# Fitting a nanobody to an acidic surface on a DUF2262 protein

How do you grip a surface where carboxylates lie among hydrophobic side chains? Nonpolar patches invite burial, but covering a charged neighbor strips away its water, and something has to compensate. That is the problem posed by this site, mostly strands with adjoining loops, on a DUF2262 domain-containing protein from Eubacteriales.

Here is the target: MIKFDEELELYTTEIDGVIFTWEEEPPKDAEEQAAEAAANYRERLPEIIAFMLPSLRQMYGEVTAEEAARKIGRPSIDLDAGQVSYCEQRFDDMHIFSFEFSGDDFQELDYLSIDG

And here is our starting nanobody: DVQLVESGGGLVQPGGSLRLSCAASESIKKFIFTAWYRQGPGEQRELVAVILKDLKTKYADSVKGRFTISRDNAKNMVYLLMSNLRPEDTAVYYCNRGSRGPWGQGTQVTVSS

Every structure and every effect on binding that we discuss is computed, not measured. Numbering is sequential along each chain, rather than by an antibody scheme. Each trial makes substitutions in the parent sequence, the best nanobody so far, and is compared with it.

## Trial 1: K29W and G98N

We begin with K29W in CDR1 and G98N in CDR3, and predicted affinity falls sharply. Lys29 hydrogen-bonds to the backbone of target Glu9 and packs against Glu9 and Leu10, whereas tryptophan only grazes Glu9. Position 98 just brushes target Asp115 either way, so losing the lysine is the likelier cause.

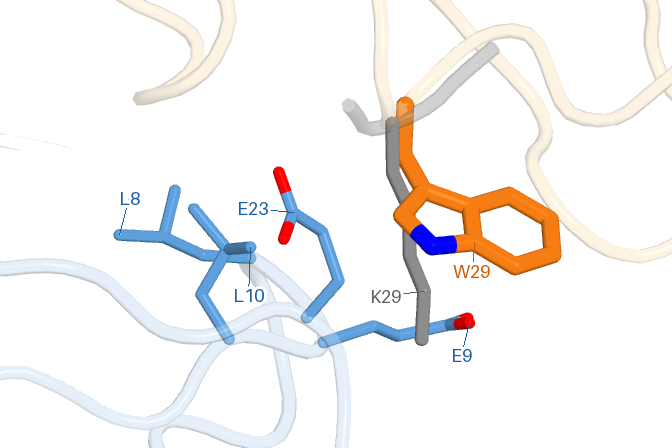
K29W near target Glu9 and Leu10, with the old side chain gray, the new one orange and target residues blue. These views use one predicted model apiece and draw its polar contacts as dashes; the description keeps to bonds found in a majority of the models.

## Trial 2: I32T, F33E and D54S

With I32T, F33E and D54S, predicted affinity falls steeply. In CDR1 of the parent, Ile32 rests on target Gln83 and Ser85, and Phe33 on Ile96, Asp115 and Gly116; Asp54 in CDR2 skims Leu8. The variant has no reliable pose. Trading a ring for a carboxylate beside target Asp115 is a plausible culprit.

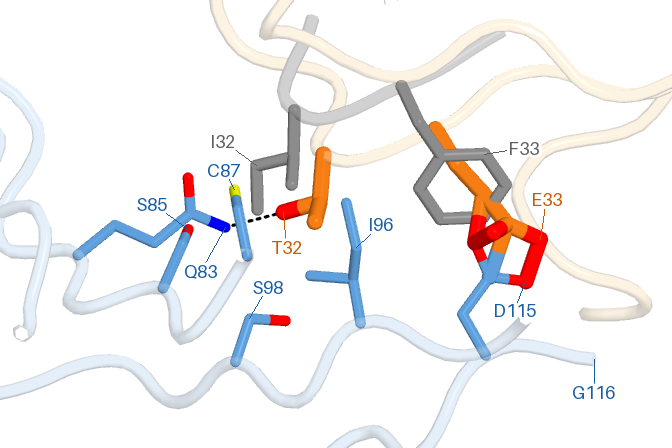
I32T and F33E near target Gln83, Ser85, Ile96 and Asp115.

## Trial 3: K30S, K53Y and G101Y

Next come K30S, K53Y and G101Y, and predicted affinity rises. Ser30 adds a hydrogen bond to target Glu23, where lysine only packed. In CDR2, Tyr53 keeps the lysine's contact with target Leu10 and extends to Thr21, as a broad ring can. Tyr101 in CDR3 merely brushes target Gln83. We cannot divide the credit, and all three enter the parent sequence.

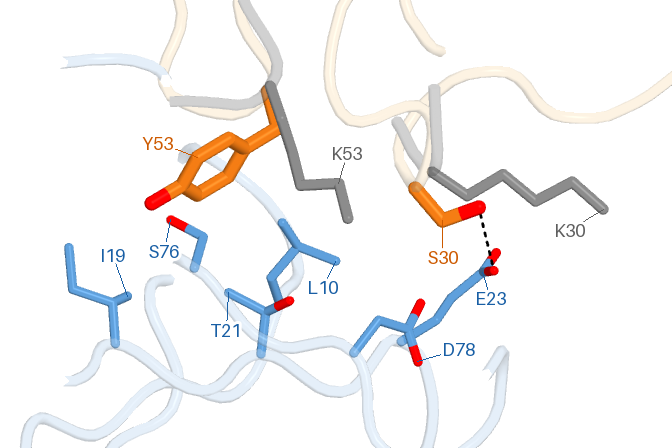
K53Y and K30S near target Leu10, Thr21 and Glu23.

## Trial 4: F31L and F33Q

Predicted affinity falls with F31L and F33Q in CDR1. Neither residue at position 31 touches the target steadily. Gln33 retains the phenylalanine's contact with target Ile96 but loses Gly116, and Ser30 loses its hydrogen bond to target Glu23.

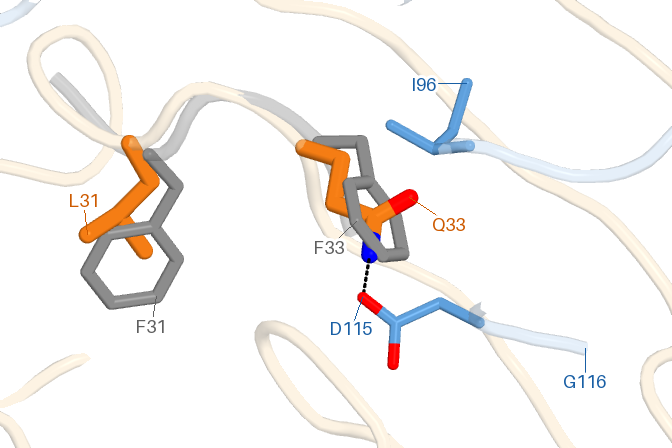
F33Q and F31L, with target Ile96, Asp115 and Gly116.

## Trial 5: D54Y, G98D and S99A

Combine D54Y, G98D and S99A, and predicted affinity falls a long way. The pose shifts. Asp98 finds hydrogen bonds to target Ser98 and Ser113, but brings its charge close to Asp115. Ala99, lacking serine's hydroxyl, keeps only a backbone hydrogen bond to target Asp115 and loses Gly116. Tyr54 makes just glancing contacts. Repulsion and lost bonds may both contribute.

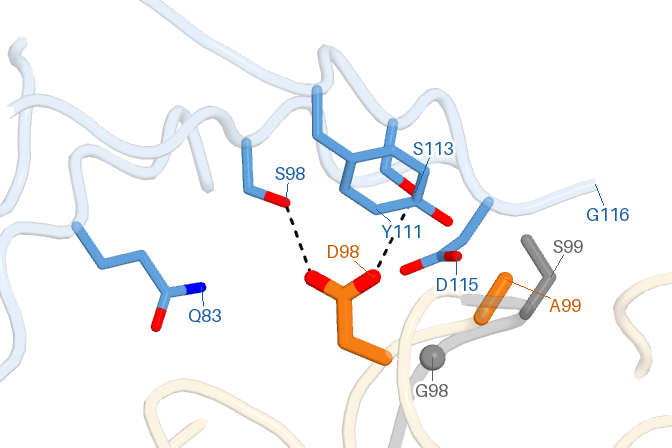
S99A and G98D near target Ser98, Ser113, Asp115 and Gly116.

## Trial 6: F33Q

F33Q on its own brings a large fall in predicted affinity. Glutamine again holds target Ile96 and gives up Gly116, while the nanobody's Ser99 loses its hydrogen bonds to that glycine. A flexible amide seems a poor replacement for a flat, nonpolar ring here. The contacts do not explain why the fall is milder alongside F31L.

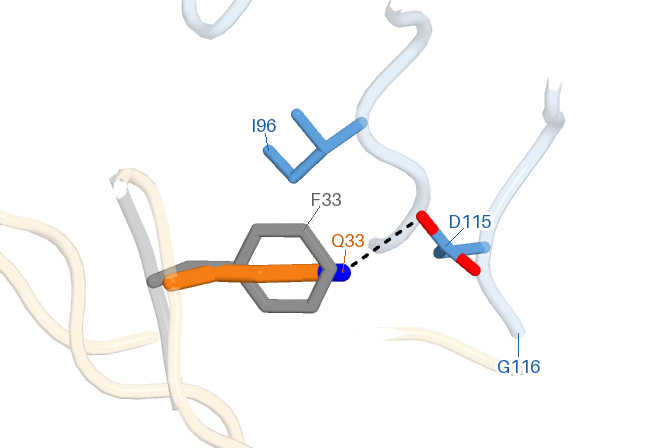
F33Q beside target Ile96, Asp115 and Gly116.

## Trial 7: I32V and F33Q

For I32V with F33Q, predicted affinity falls heavily. Valine packs on target Ser85 just as isoleucine does. Gln33 touches target Ile96 and Asp115 but misses Gly116, and F33Q alone is enough for a loss of this order.

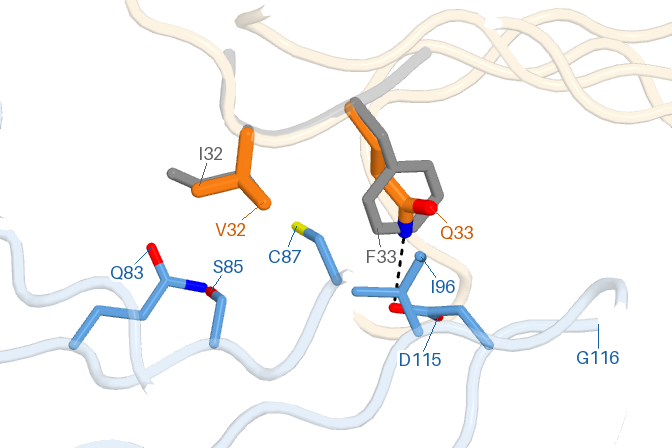
I32V and F33Q near target Ser85, Ile96 and Asp115.

## Trial 8: D54F, K58E and Y101S

Now take D54F, K58E and Y101S: predicted affinity falls far below the parent's. Phe54 gains packing on target Leu8 and Ile19, while Ser101 loses a faint contact with Gln83. In CDR2, Lys58 hydrogen-bonds to the backbone of target Cys87 and packs on Met94 and Ile96. Glutamate gives these up and sits against Asp93, where repulsion may outweigh the new packing.

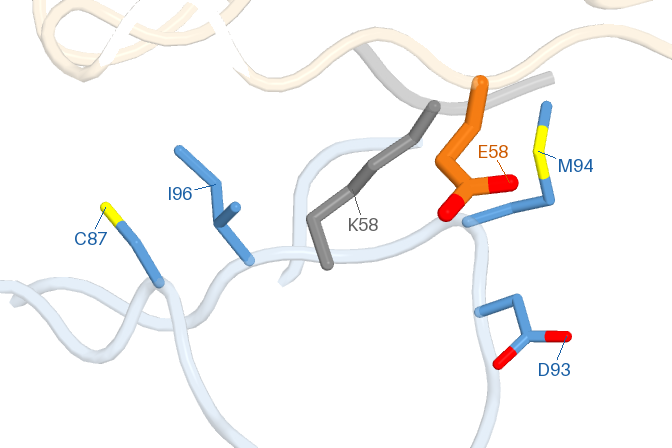
K58E among target Cys87, Asp93, Met94 and Ile96.

## Trial 9: L52D

The single substitution L52D makes predicted affinity fall drastically. Leu52, in CDR2, lies against target Cys87 and Ile96; with aspartate, no dependable pose emerges. Those nonpolar side chains presumably offer a carboxylate nothing in exchange for its water.

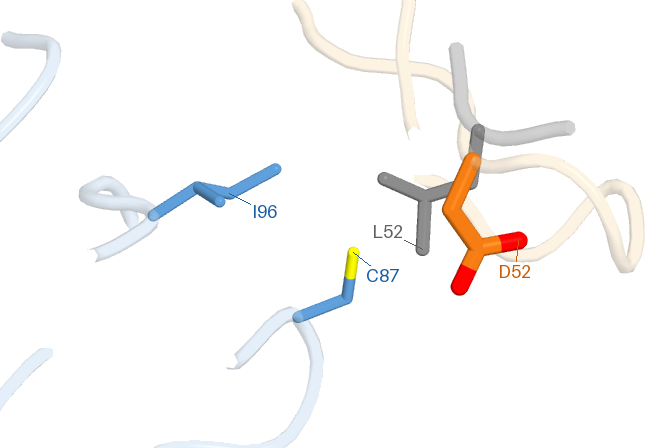
L52D beside target Cys87 and Ile96.

## Trial 10: I32V and V50Y

Pair I32V with V50Y, and predicted affinity rises. Val32 preserves the contact with target Ser85. In CDR2, Val50 scarcely reaches target Met94 and Ile96, but tyrosine packs on Met94 and Gly116 and hydrogen-bonds to the Met94 backbone. That extra reach is the likely explanation, although V50Y is never tested alone. Both substitutions are carried forward.

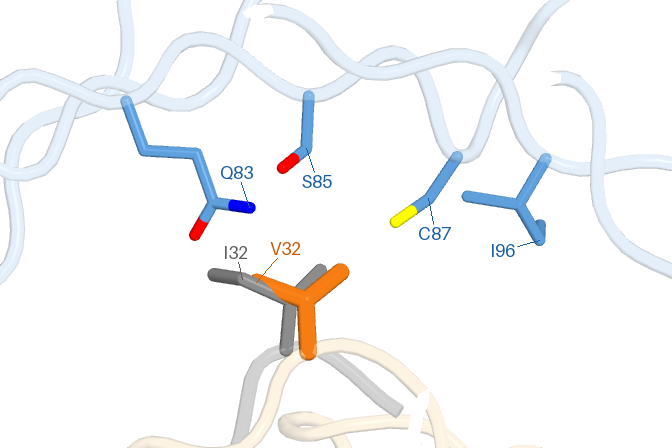
I32V near target Gln83, Ser85, Cys87 and Ile96.

## Trial 11: L52D

We try L52D on the new parent sequence, and predicted affinity falls sharply. Leucine's packing on target Cys87 and Ile96 again gives way to an uncertain pose. Having Tyr50 nearby does not make the charge tolerable.

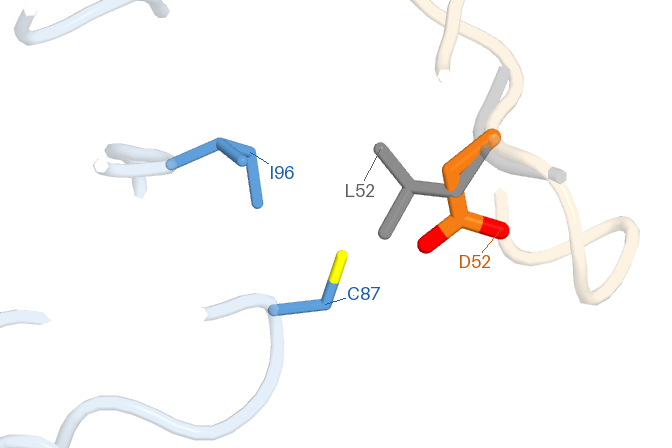
L52D, laid onto the earlier design's pose, with target Cys87 and Ile96.

## Trial 12: D54T

With D54T alone, predicted affinity rises. Both side chains only skim target Leu8, so direct contact explains little. Elsewhere, Tyr53 regains packing on target Leu10 and hydrogen-bonds to Ser76, and Lys58 forms a salt bridge with Asp93, though Lys29 loses some contacts. Removing a negative charge near an acidic surface may help; earlier neutral replacements here come with other substitutions that could mask this. Thr54 joins the parent sequence.

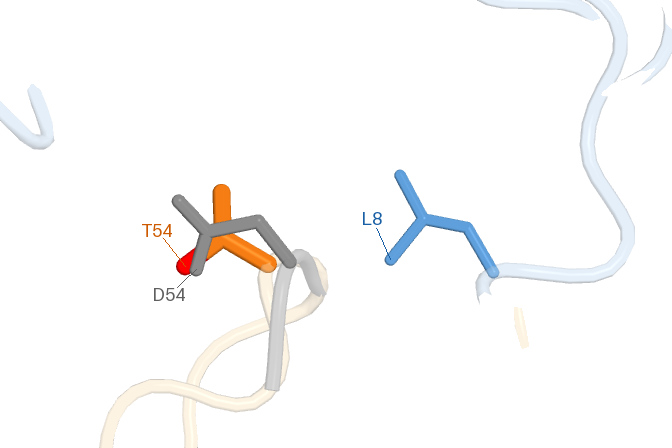
D54T beside target Leu8.

## Trial 13: S27D, F33S and S99D

Under S27D, F33S and S99D, predicted affinity falls steeply. The parent's Ser27, in CDR1, hydrogen-bonds to target Glu23, and Ser99 to Asp115. The variant puts carboxylates in place of these donors and removes the ring that covers target Ile96. No credible pose remains, and any of these changes could be responsible.

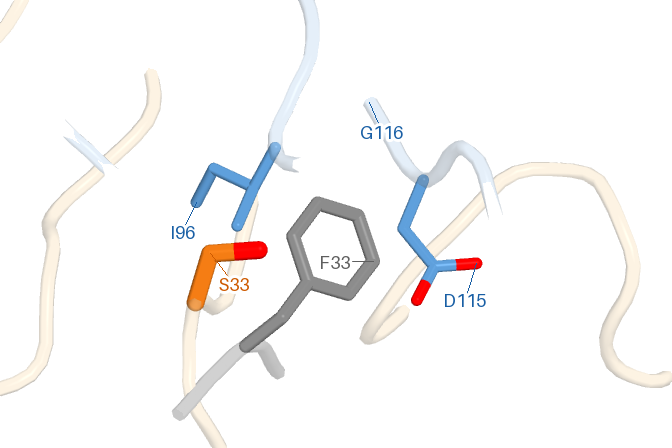
F33S with target Ile96, Asp115 and Gly116.

## Trial 14: S30Y, T54V and K58H

Predicted affinity falls when we introduce S30Y, T54V and K58H. Tyr30 packs on target Glu23 without serine's hydrogen bond. His58 packs on target Met94 but loses lysine's salt bridge and hydrogen bond to Asp93. Val54, like threonine, grazes target Leu8. Packing apparently fails to repay the lost polar bonds.

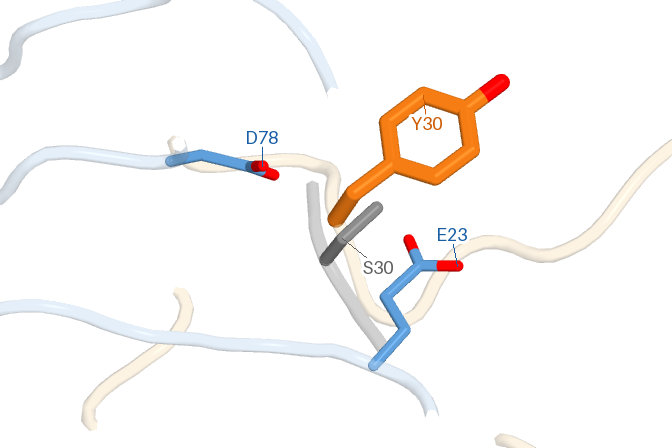
S30Y near target Glu23 and Asp78.

## Trial 15: S27G and F33P

S27G and F33P together give a large fall in predicted affinity, with no trustworthy pose. Glycine lacks the hydroxyl that bonds to target Glu23. Proline cannot match phenylalanine's spread across target Ile96, Asp115 and Gly116, and may also distort CDR1.

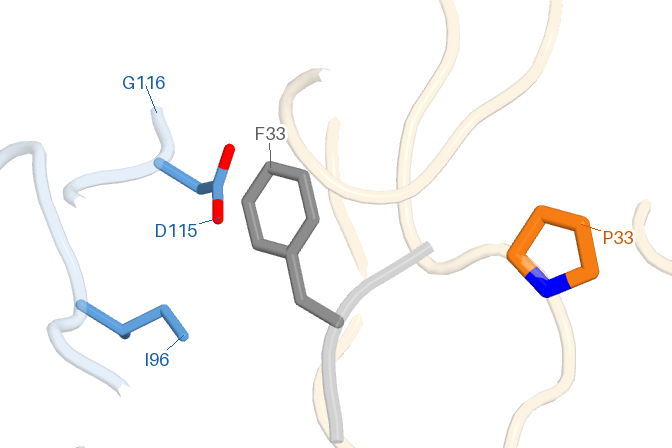
F33P, laid onto the earlier design's pose, with target Ile96, Asp115 and Gly116.

## Trial 16: S30D and Y50W

After S30D and Y50W, predicted affinity falls dramatically. The pose is unresolved, so we reason from the parent. Aspartate would face target Glu23 with like charge where serine donates a hydrogen bond. Tryptophan is bulkier than tyrosine and may not reproduce its bond to the backbone of target Met94.

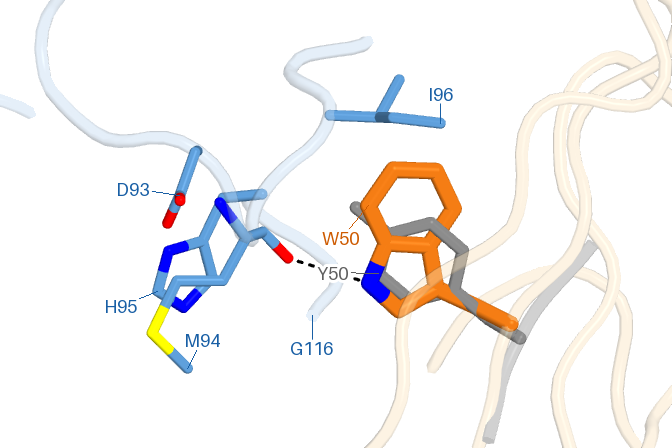
Y50W near target Met94, Ile96 and Gly116.

## Trial 17: L52V and S99R

With L52V and S99R, predicted affinity holds about level. The shorter Val52 keeps target Ile96 but loses Cys87, while Tyr50 picks up contact with Ile96. Arg99 keeps the backbone hydrogen bond to target Asp115 and loses the side-chain one, forming no salt bridge. Gains and losses may cancel, and the parent sequence stays.

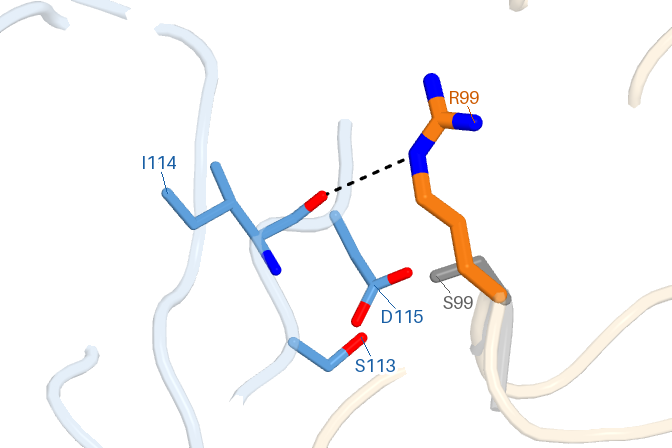
S99R beside target Ser113, Ile114 and Asp115.

## What this target asks of a binder

The best design comes from trial 12. It carries K30S, I32V, V50Y, K53Y, D54T and G101Y, and its predicted affinity is far above that of the start.

Here is its sequence: DVQLVESGGGLVQPGGSLRLSCAASESIKSFVFTAWYRQGPGEQRELVAYILYTLKTKYADSVKGRFTISRDNAKNMVYLLMSNLRPEDTAVYYCNRGSRYPWGQGTQVTVSS

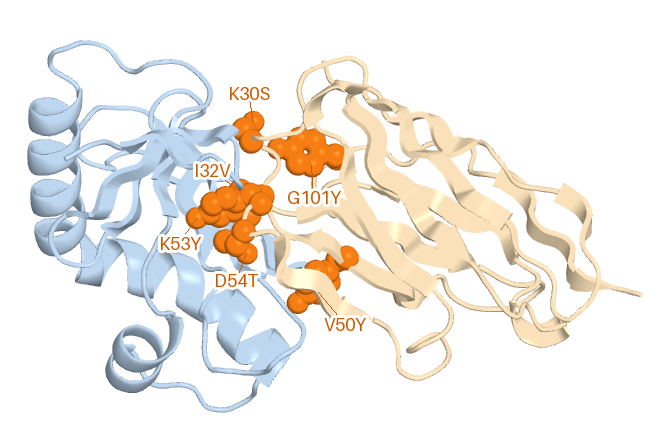
The final complex, with the target pale blue, the nanobody pale orange and side chains that differ from the start as orange spheres.

The predictions favor a nonpolar center: the binder's Phe33 over target Ile96 and Gly116, and an aliphatic residue at 52 against Ile96. The clearest evidence is here, because F33Q and L52D are each tested alone. Around that center, the favored tyrosines both pack and hydrogen-bond, Tyr50 at target Met94 and Tyr53 across Leu10, Thr21 and Ser76. Val32 rests on target Ser85, and Leu55 on Glu7 and Leu8.

For the acidic residues, the predictions favor hydrogen-bond donors and positive charges. Ser27 and Ser30 meet target Glu23, Lys29 meets Glu9, Lys58 meets Asp93, Ser99 meets Asp115, and Arg100 pairs with target Glu100. At binder position 54, neutral threonine is preferred to aspartate.

What the predictions disfavor is losing the ring at 33, putting a carboxylate at 52 or opposite the target's acids, and trading polar bonds for bulk, although those last two patterns around the acids rest on combined substitutions. Cover the hydrophobic patch, and give the carboxylates around it a partner.